# Nanobody variants against a NifU N-terminal domain protein

The target is the NIF system FeS cluster assembly NifU N-terminal domain-containing protein.

Target sequence: MATKLDEREVTGAEAEPFYGRMNDPTASASVRGPCGDEMEFYLVIANGVIEDVRYYTEGCGQTRSCGAAVARRAKGRTVLDALSINPREIIEAQECLPREGRHCAILAVTTLYRAIADYLLAP

Starting nanobody, numbered sequentially along the chain: ELQLVESGGGLVQAGGSLTVSCAASGFTSDIYLMHWSRQAPGKERELVATIISRGGTAYADTVKGRFTISRDNAKNTLYLQMNSLKPEDTAMYYCARIDFDGLLQFYWGQGTQVTVSG

Here is the predicted structure of the unmutated complex.
């Protein structure tokens, strides 16, 4: 019963440009939220700029949507500027995000912040 | 009971120096960052500097080399030492703390005004 994910995996730069894991990132993090969803972020950082971003989750569509929104905002920003990304702007950008889905935005932003902290602590 | 209280703002001549402080009380998380942000009249708020609980820092390009963020752990106080001040540094300066040992929790101070005349 695992075959249907392959057919629904419409992957392309237009649909899910940031989804997936990354080999050999500059920094990464994984956070588990209170609902049991887990979010992973992977960053390539050069000269203090986030040049590439990937996120991964086995969470629901809301969790994927929030991961994508955070990743889109983080790419191309300096590490410091990325720390201005907050859950409120992610929630406001999501049409029809139900109230119980707002913690998905918090989870995604938390995971980005953990990945940035991983970078800032590296020697 | 959780509080961030900024102080030390004021009027200073261009080229001068000023230190702003942020006293933090009631916080228990060991995994956090603190930052200074600023908002000038008619402009959007911008992050100026950040420090994470284990000592890593980052600065905006506009202040790099002139501003230094630091923390006194014994006093639970965050500092921003501002040197070589310019009129464009005039803004309300806000202290913030973000705890992320679990999910993000944001805490903000009320701000302290820095005015650079010149």
């Amino acid at each position: 019963m695992a075959t249907k994910l392959d057919e629904r995996e419409v992957t392309g730069a237009e649909a899910e440009p940031f989804y997936g894991r990354m080999n050999d990132p500059t920094a990464s993090a994984s956070v588990r939220g209170p609902c049991g969803d887990e979010m992973e972020f992977y960053l390539v950082i050069a000269n203090g700029v986030i040049e590439d971003v990937r996120y991964y989750t086995e969470g629901c569509g809301q969790t994927r949507s929030c991961g994508a929104a955070v990743a889109r905002r983080a790419k191309g920003r300096t590490v410091l500027d990325a720390l201005s990304i907050n859950p409120r702007e992610i929630i406001e950008a999501q049409e029809c995000l139900p109230r119980e889905g707002r913690h998905c935005a918090i989870l995604a932003v938390t995971t980005l912040y953990r990945a940035i902290a991983d970078y800032l602590l590296a020697p | 009971e959780l509080q961030l209280v900024e102080s030390g703002g004021g009027l200073v001549q261009a080229g001068g120096s000023l230190t702003v402080s942020c006293a933090a009380s009631g916080f228990t998380s060991d995994i956090y960052l603190m930052h200074w942000s600023r908002q000038a009249p008619g402009k959007e708020r911008e992050l100026v500097a950040t420090i994470i609980s284990r000592g890593g820092t980052a600065y905006a390009d506009t202040v790099k080399g002139r501003f230094t963020i630091s923390r006194d752990n014994a006093k639970n106080t965050l500092y921003l030492q501002m040197n070589s001040l310019k009129p464009e540094d005039t803004a309300m300066y806000y202290c913030a703390r973000i705890d992320f040992d679990g999910l993000l929790q944001f805490y903000w101070g009320q701000g302290t005004q820095v005015t650079v005349s010149g």

Nothing here is measured in the lab: structures and outcomes alike are computed predictions.

## 1. Ala58 to Ser

The binder's Ala58, in CDR2, rests against target Leu80. If it is swapped for Ser, the binder is predicted to bind far less strongly. The variant has no reliable modelled pose, perhaps because a hydroxyl suits this greasy spot poorly. The start remains the working design.

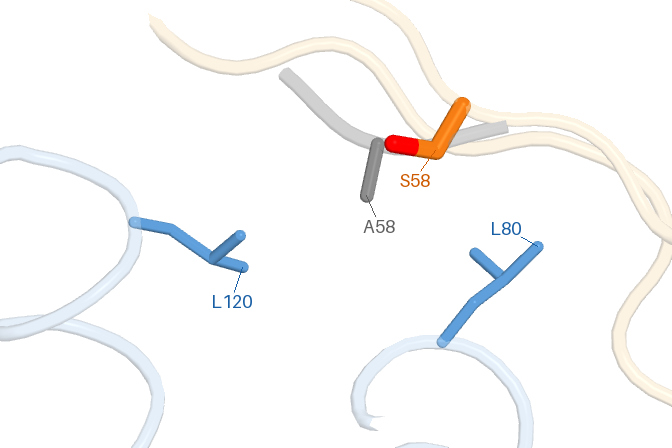
Ala58 to Ser near target Leu80 and Leu120, with the old side chain gray, the new one orange and target residues blue. Each close-up shows one of several predicted models, with close polar atoms joined by dashes; the discussion ignores those that don't recur across predictions.

## 2. Ile98 to Met and Leu103 to Gln

In CDR3, Ile98 touches target Tyr113, while Leu103 nestles among target Pro34, Ile106, Leu107 and Thr110. With both swaps, predicted binding weakens sharply, and neither is kept. No dependable pose emerges. A polar amide in that largely hydrophobic patch is a plausible cause, but the swaps are not tested separately.

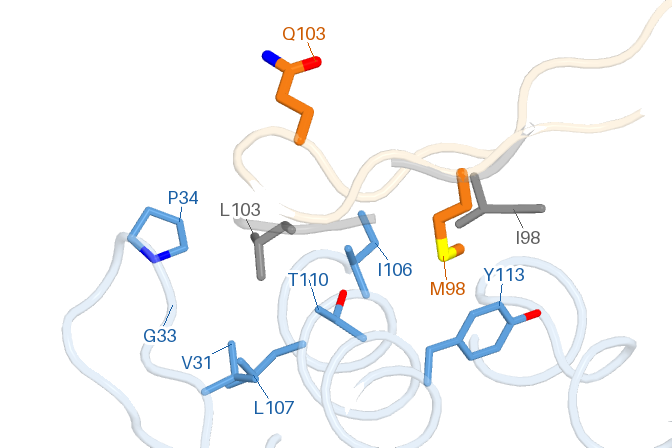
Leu103 to Gln and Ile98 to Met, laid onto the earlier pose, with target Pro34, Ile106, Leu107, Thr110 and Tyr113.

## 3. Gly102 to Glu and Leu104 to Ala

CDR3's Gly102 grazes target Thr110 and Arg114. Nearby Leu104 contacts target Val109, Thr110 and Tyr113, and its backbone hydrogen-bonds to Thr110. Once both swaps are made, the binder is expected to bind more tightly, and this becomes the working design.

Glu102 makes only glancing contact, while Ala104 keeps the hydrogen bond and touches just Thr110. The leucine's bulk seems dispensable, though the contacts do not explain the gain.

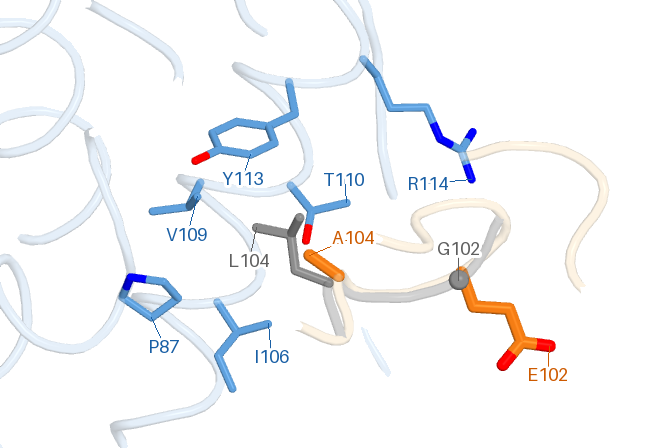
Leu104 to Ala and Gly102 to Glu, with target Val109, Thr110, Tyr113 and Arg114.

## 4. Ile31 to Phe

Ile31, in CDR1, has no consistent contact with the target. Against the working design, the Phe variant wins on predicted affinity and is carried forward. Phe31 lightly brushes target Arg114, Ala117 and Leu121, so the ring probably reaches a helix face that isoleucine misses.

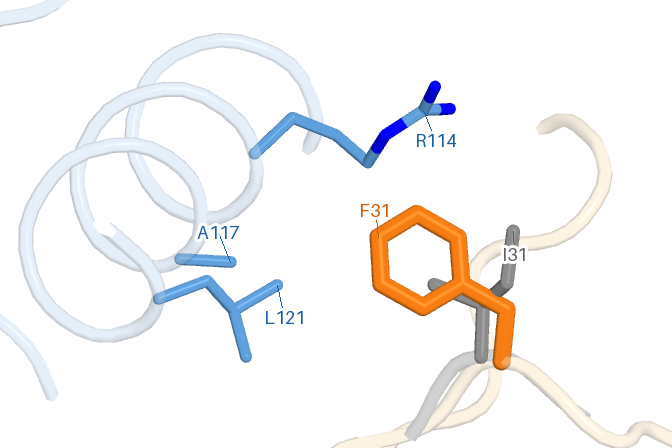
Ile31 to Phe beside target Arg114, Ala117 and Leu121.

## 5. Ala104 to Ser

The binder's Ala104 meets target Thr110 through packing and a backbone hydrogen bond. If it becomes Ser, the binder is predicted to bind about as strongly, so Ala stays.

Ser104 only skims target Ile106. Elsewhere, binder Phe100 loses its backbone hydrogen bond to target Arg114, binder Leu103 leaves Ile106, and binder Leu33 gains target Tyr113. These shifts do not readily explain the tie.

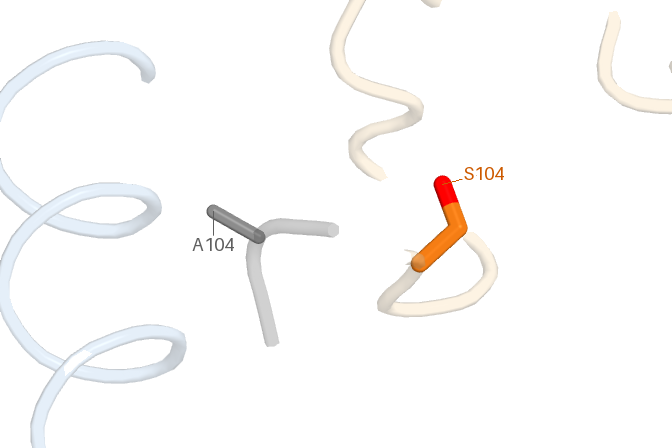
Ala104 to Ser, with the old binder laid onto the new pose and no target residue near enough to draw.

## 6. Tyr59 to Phe

Tyr59, in CDR2, makes faint contact with target Leu80. With Phe here, modelled binding holds about steady, and Tyr is retained. The contact stays just as faint, suggesting that the hydroxyl contributes little.

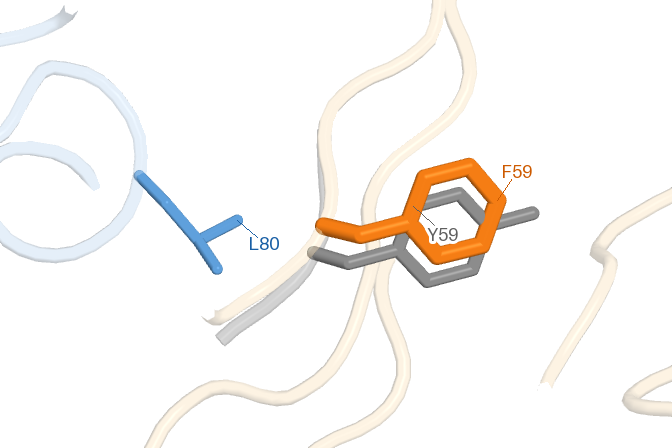
Tyr59 to Phe beside target Leu80.

## 7. Ile52 to Trp and Tyr59 to Ile

CDR2's Ile52 lies against target Ala117, Leu120 and Leu121, while Tyr59 grazes target Leu80. Once both are swapped, the binder is predicted to bind far more loosely, and the pair is dropped.

Trp52 holds only Leu120, and Ile59 has no lasting contact. The indole may be too bulky for this helix face, although the second swap could share the blame.

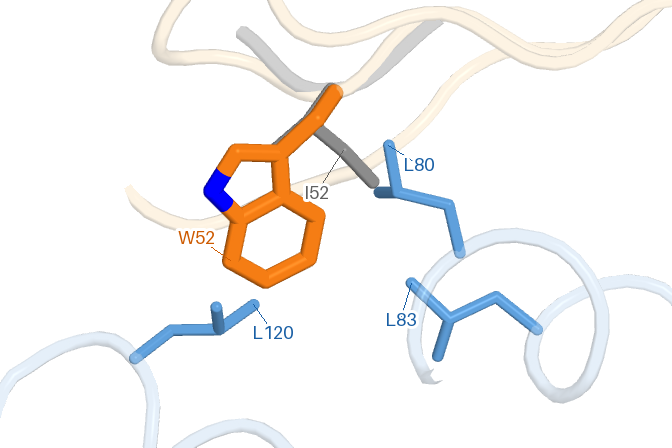
Ile52 to Trp with target Leu80, Leu83 and Leu120, the old binder laid onto the new pose.

## 8. Phe106 to Trp

The binder's Phe106, in CDR3, sits against target Pro87 and Tyr113. Against the working design, the Trp variant loses on computed affinity and is set aside.

Trp106 keeps Tyr113 and hydrogen-bonds to it, but leaves Pro87. Binder Leu47, Arg54 and Leu103 also lose target Ser84, Leu121 and Leu107, respectively. The larger ring probably nudges the whole binder out of place.

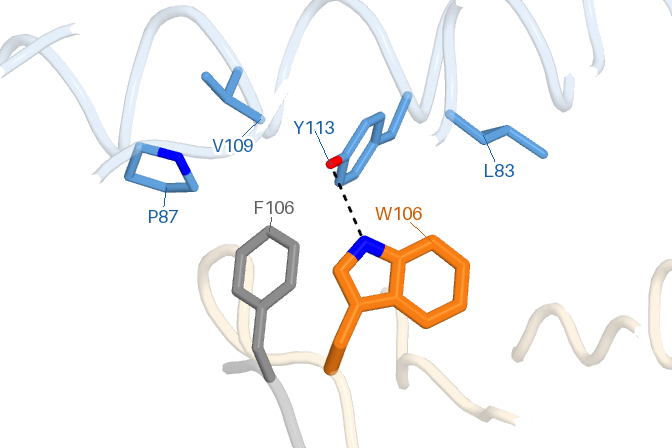
Phe106 to Trp among target Leu83, Pro87, Val109 and Tyr113.

## 9. Ile52 to Asn and Ala58 to Leu

Binder Ile52 covers target Ala117, Leu120 and Leu121, and binder Ala58 now just reaches target Leu80 and Leu120. With these swaps, predicted binding weakens greatly, so the working design stands.

Asn52 hydrogen-bonds to the backbone of Ala117 and Leu120 but packs against Leu120 alone. Leu58 meets target Val79 and Leu120, and binder Leu33 gains Ala117. Lost hydrophobic cover at 52, crowding at 58, or both may outweigh the additions.

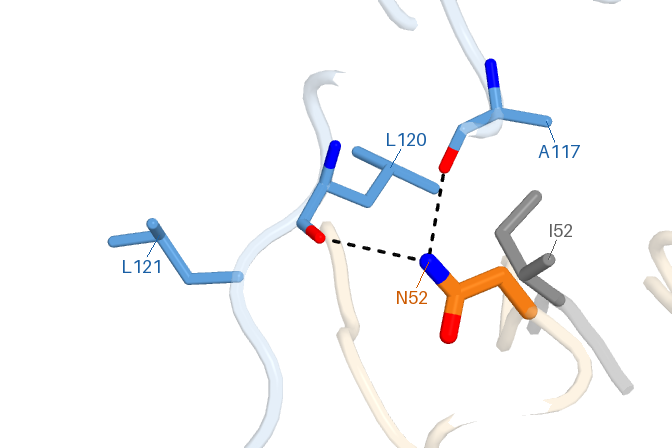
Ile52 to Asn beside target Ala117, Leu120 and Leu121.

## 10. Thr50 to Ala

Thr50, in CDR2, leans on target Leu80 and Leu83. If it is trimmed to Ala, the binder is expected to bind about as strongly, and Thr stays. Ala50 scarcely reaches either leucine, but binder Ala58 settles against target Leu120, which may compensate.

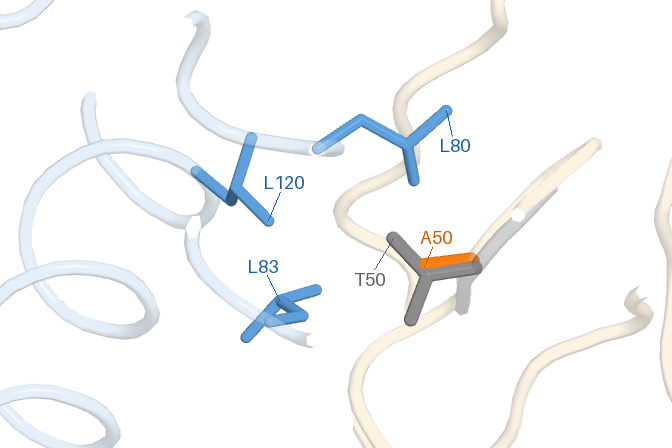
Thr50 to Ala with target Leu80, Leu83 and Leu120.

## 11. Phe31 to Arg

The binder's Phe31 brushes target Arg114, Ala117 and Leu121. Once Arg replaces it, the binder is modelled as binding more loosely, so Phe remains. Arg31 presses against Arg114, and repulsion between the two positive charges is the likely cost.

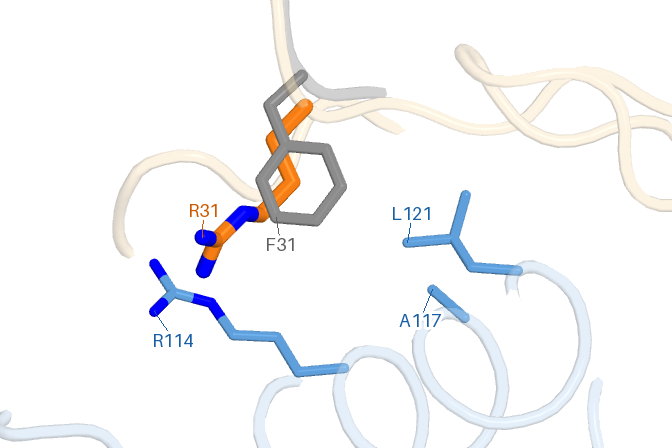
Phe31 to Arg beside target Arg114, Ala117 and Leu121.

## 12. Phe100 to Leu

CDR3's Phe100 lies against target Arg114 and forms a backbone hydrogen bond to it. Against the working design, the Leu variant wins on predicted affinity and takes its place. Leu100 preserves both interactions and adds target Tyr113. The smaller, branched side chain seems to fit this stretch of helix more closely.

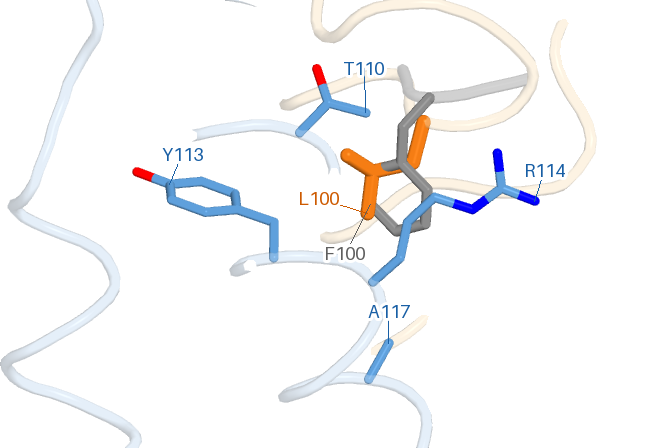
Phe100 to Leu with target Thr110, Tyr113, Arg114 and Ala117.

## 13. Phe31 to Asp and Leu103 to Asp

At this step, binder Phe31 rests on target Arg114 and Ala117, and binder Leu103 on target Pro34, Ile106 and Leu107. If both become Asp, the binder is predicted to bind far less strongly, and neither swap is kept.

Asp31 forms a salt bridge with Arg114, while Asp103 only skims Pro34 and Ile106. The ion pair apparently cannot repay the hydrophobic packing given up across the two sites.

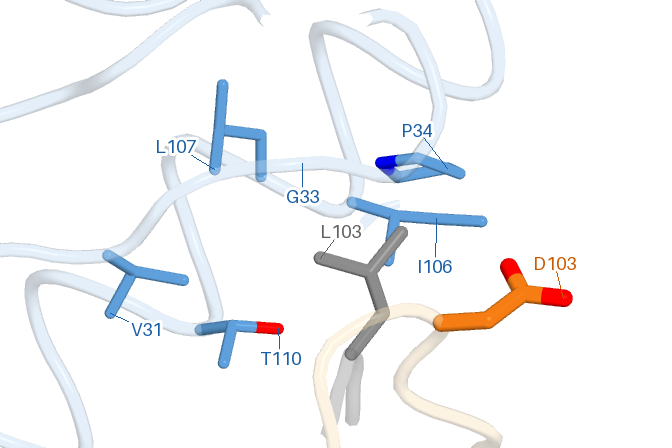
Leu103 to Asp near target Pro34, Ile106, Leu107 and Thr110.

## 14. Ile98 to Leu and Phe106 to Leu

Binder Ile98 and Phe106 both touch target Tyr113, and Phe106 also reaches target Pro87. With leucine at both positions, computed binding weakens sharply, leaving the working design unchanged.

Leu98 still meets Tyr113, but Leu106 makes no stable contact, and binder Phe31 shifts from target Ala117 to Leu121. The missing ring is the likelier cause, though this step does not isolate it.

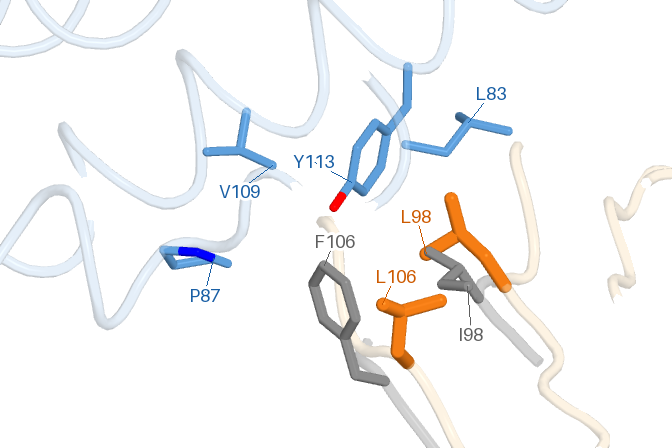
Phe106 to Leu and Ile98 to Leu, with target Leu83, Pro87, Val109 and Tyr113.

## 15. Phe31 to Trp and Phe106 to Met

Binder Phe31 contacts target Arg114 and Ala117, while binder Phe106 spans target Pro87 and Tyr113. Once both are swapped, the binder is expected to bind more loosely, and the variant is dropped.

Trp31 trades Arg114 for target Leu121, and Met106 retains only Tyr113. Either could matter, but every replacement tried for Phe106 loses Pro87, suggesting that this contact is valuable.

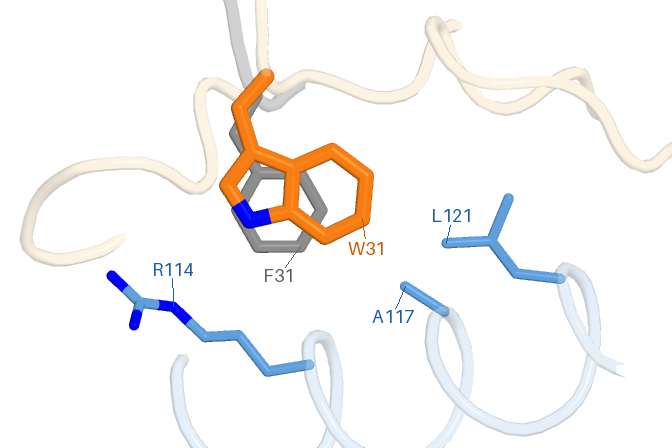
Phe31 to Trp beside target Arg114, Ala117 and Leu121.

## The resulting design

The best design overall carries Ile31 to Phe, Phe100 to Leu, Gly102 to Glu and Leu104 to Ala. It is predicted to bind far more strongly than the start, with a confidently modelled interface.

Final sequence: ELQLVESGGGLVQAGGSLTVSCAASGFTSDFYLMHWSRQAPGKERELVATIISRGGTAYADTVKGRFTISRDNAKNTLYLQMNSLKPEDTAMYYCARIDLDELAQFYWGQGTQVTVSG

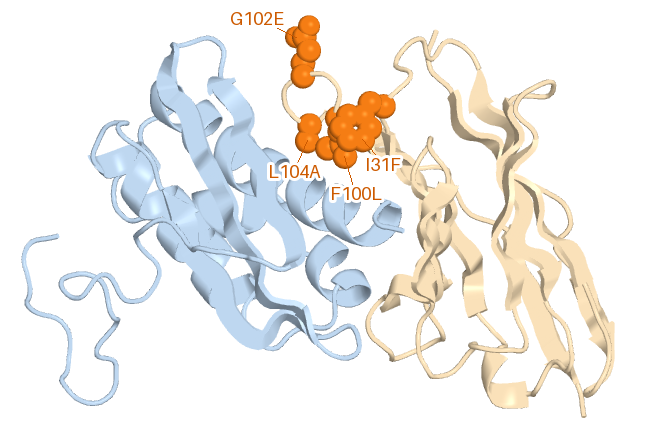
The whole final complex, with the target pale blue, the binder pale orange and side chains that differ from the start as orange spheres.

## What this target wants

The predictions favor closely sized hydrophobic side chains against the target's helices. In CDR3, that means Leu103 against target Pro34, Ile106 and Leu107, Phe106 across target Pro87 and Tyr113, and Ile98 and Leu100 beside that same tyrosine. The backbones of binder Leu100 and Ala104 hydrogen-bond to target Arg114 and Thr110, and a small side chain suffices at 104.

Elsewhere on the binder, they favor Phe31 against target Arg114 and Ala117, Ile52 across target Ala117, Leu120 and Leu121, and a small, nonpolar Ala58. Framework Leu47 covers target Leu80, Leu83 and Ser84 but is never varied. Binder positions 50 and 59 tolerate Ala and Phe, respectively.

Single swaps argue against Arg at binder position 31, Ser at 58 and Trp at 106. Paired swaps argue, less certainly, against polar or charged residues at 103, bulky or polar ones at 52, and nonaromatic ones at 106. In these models, variants that gain a hydrogen bond or salt bridge while giving up hydrophobic fit come out behind.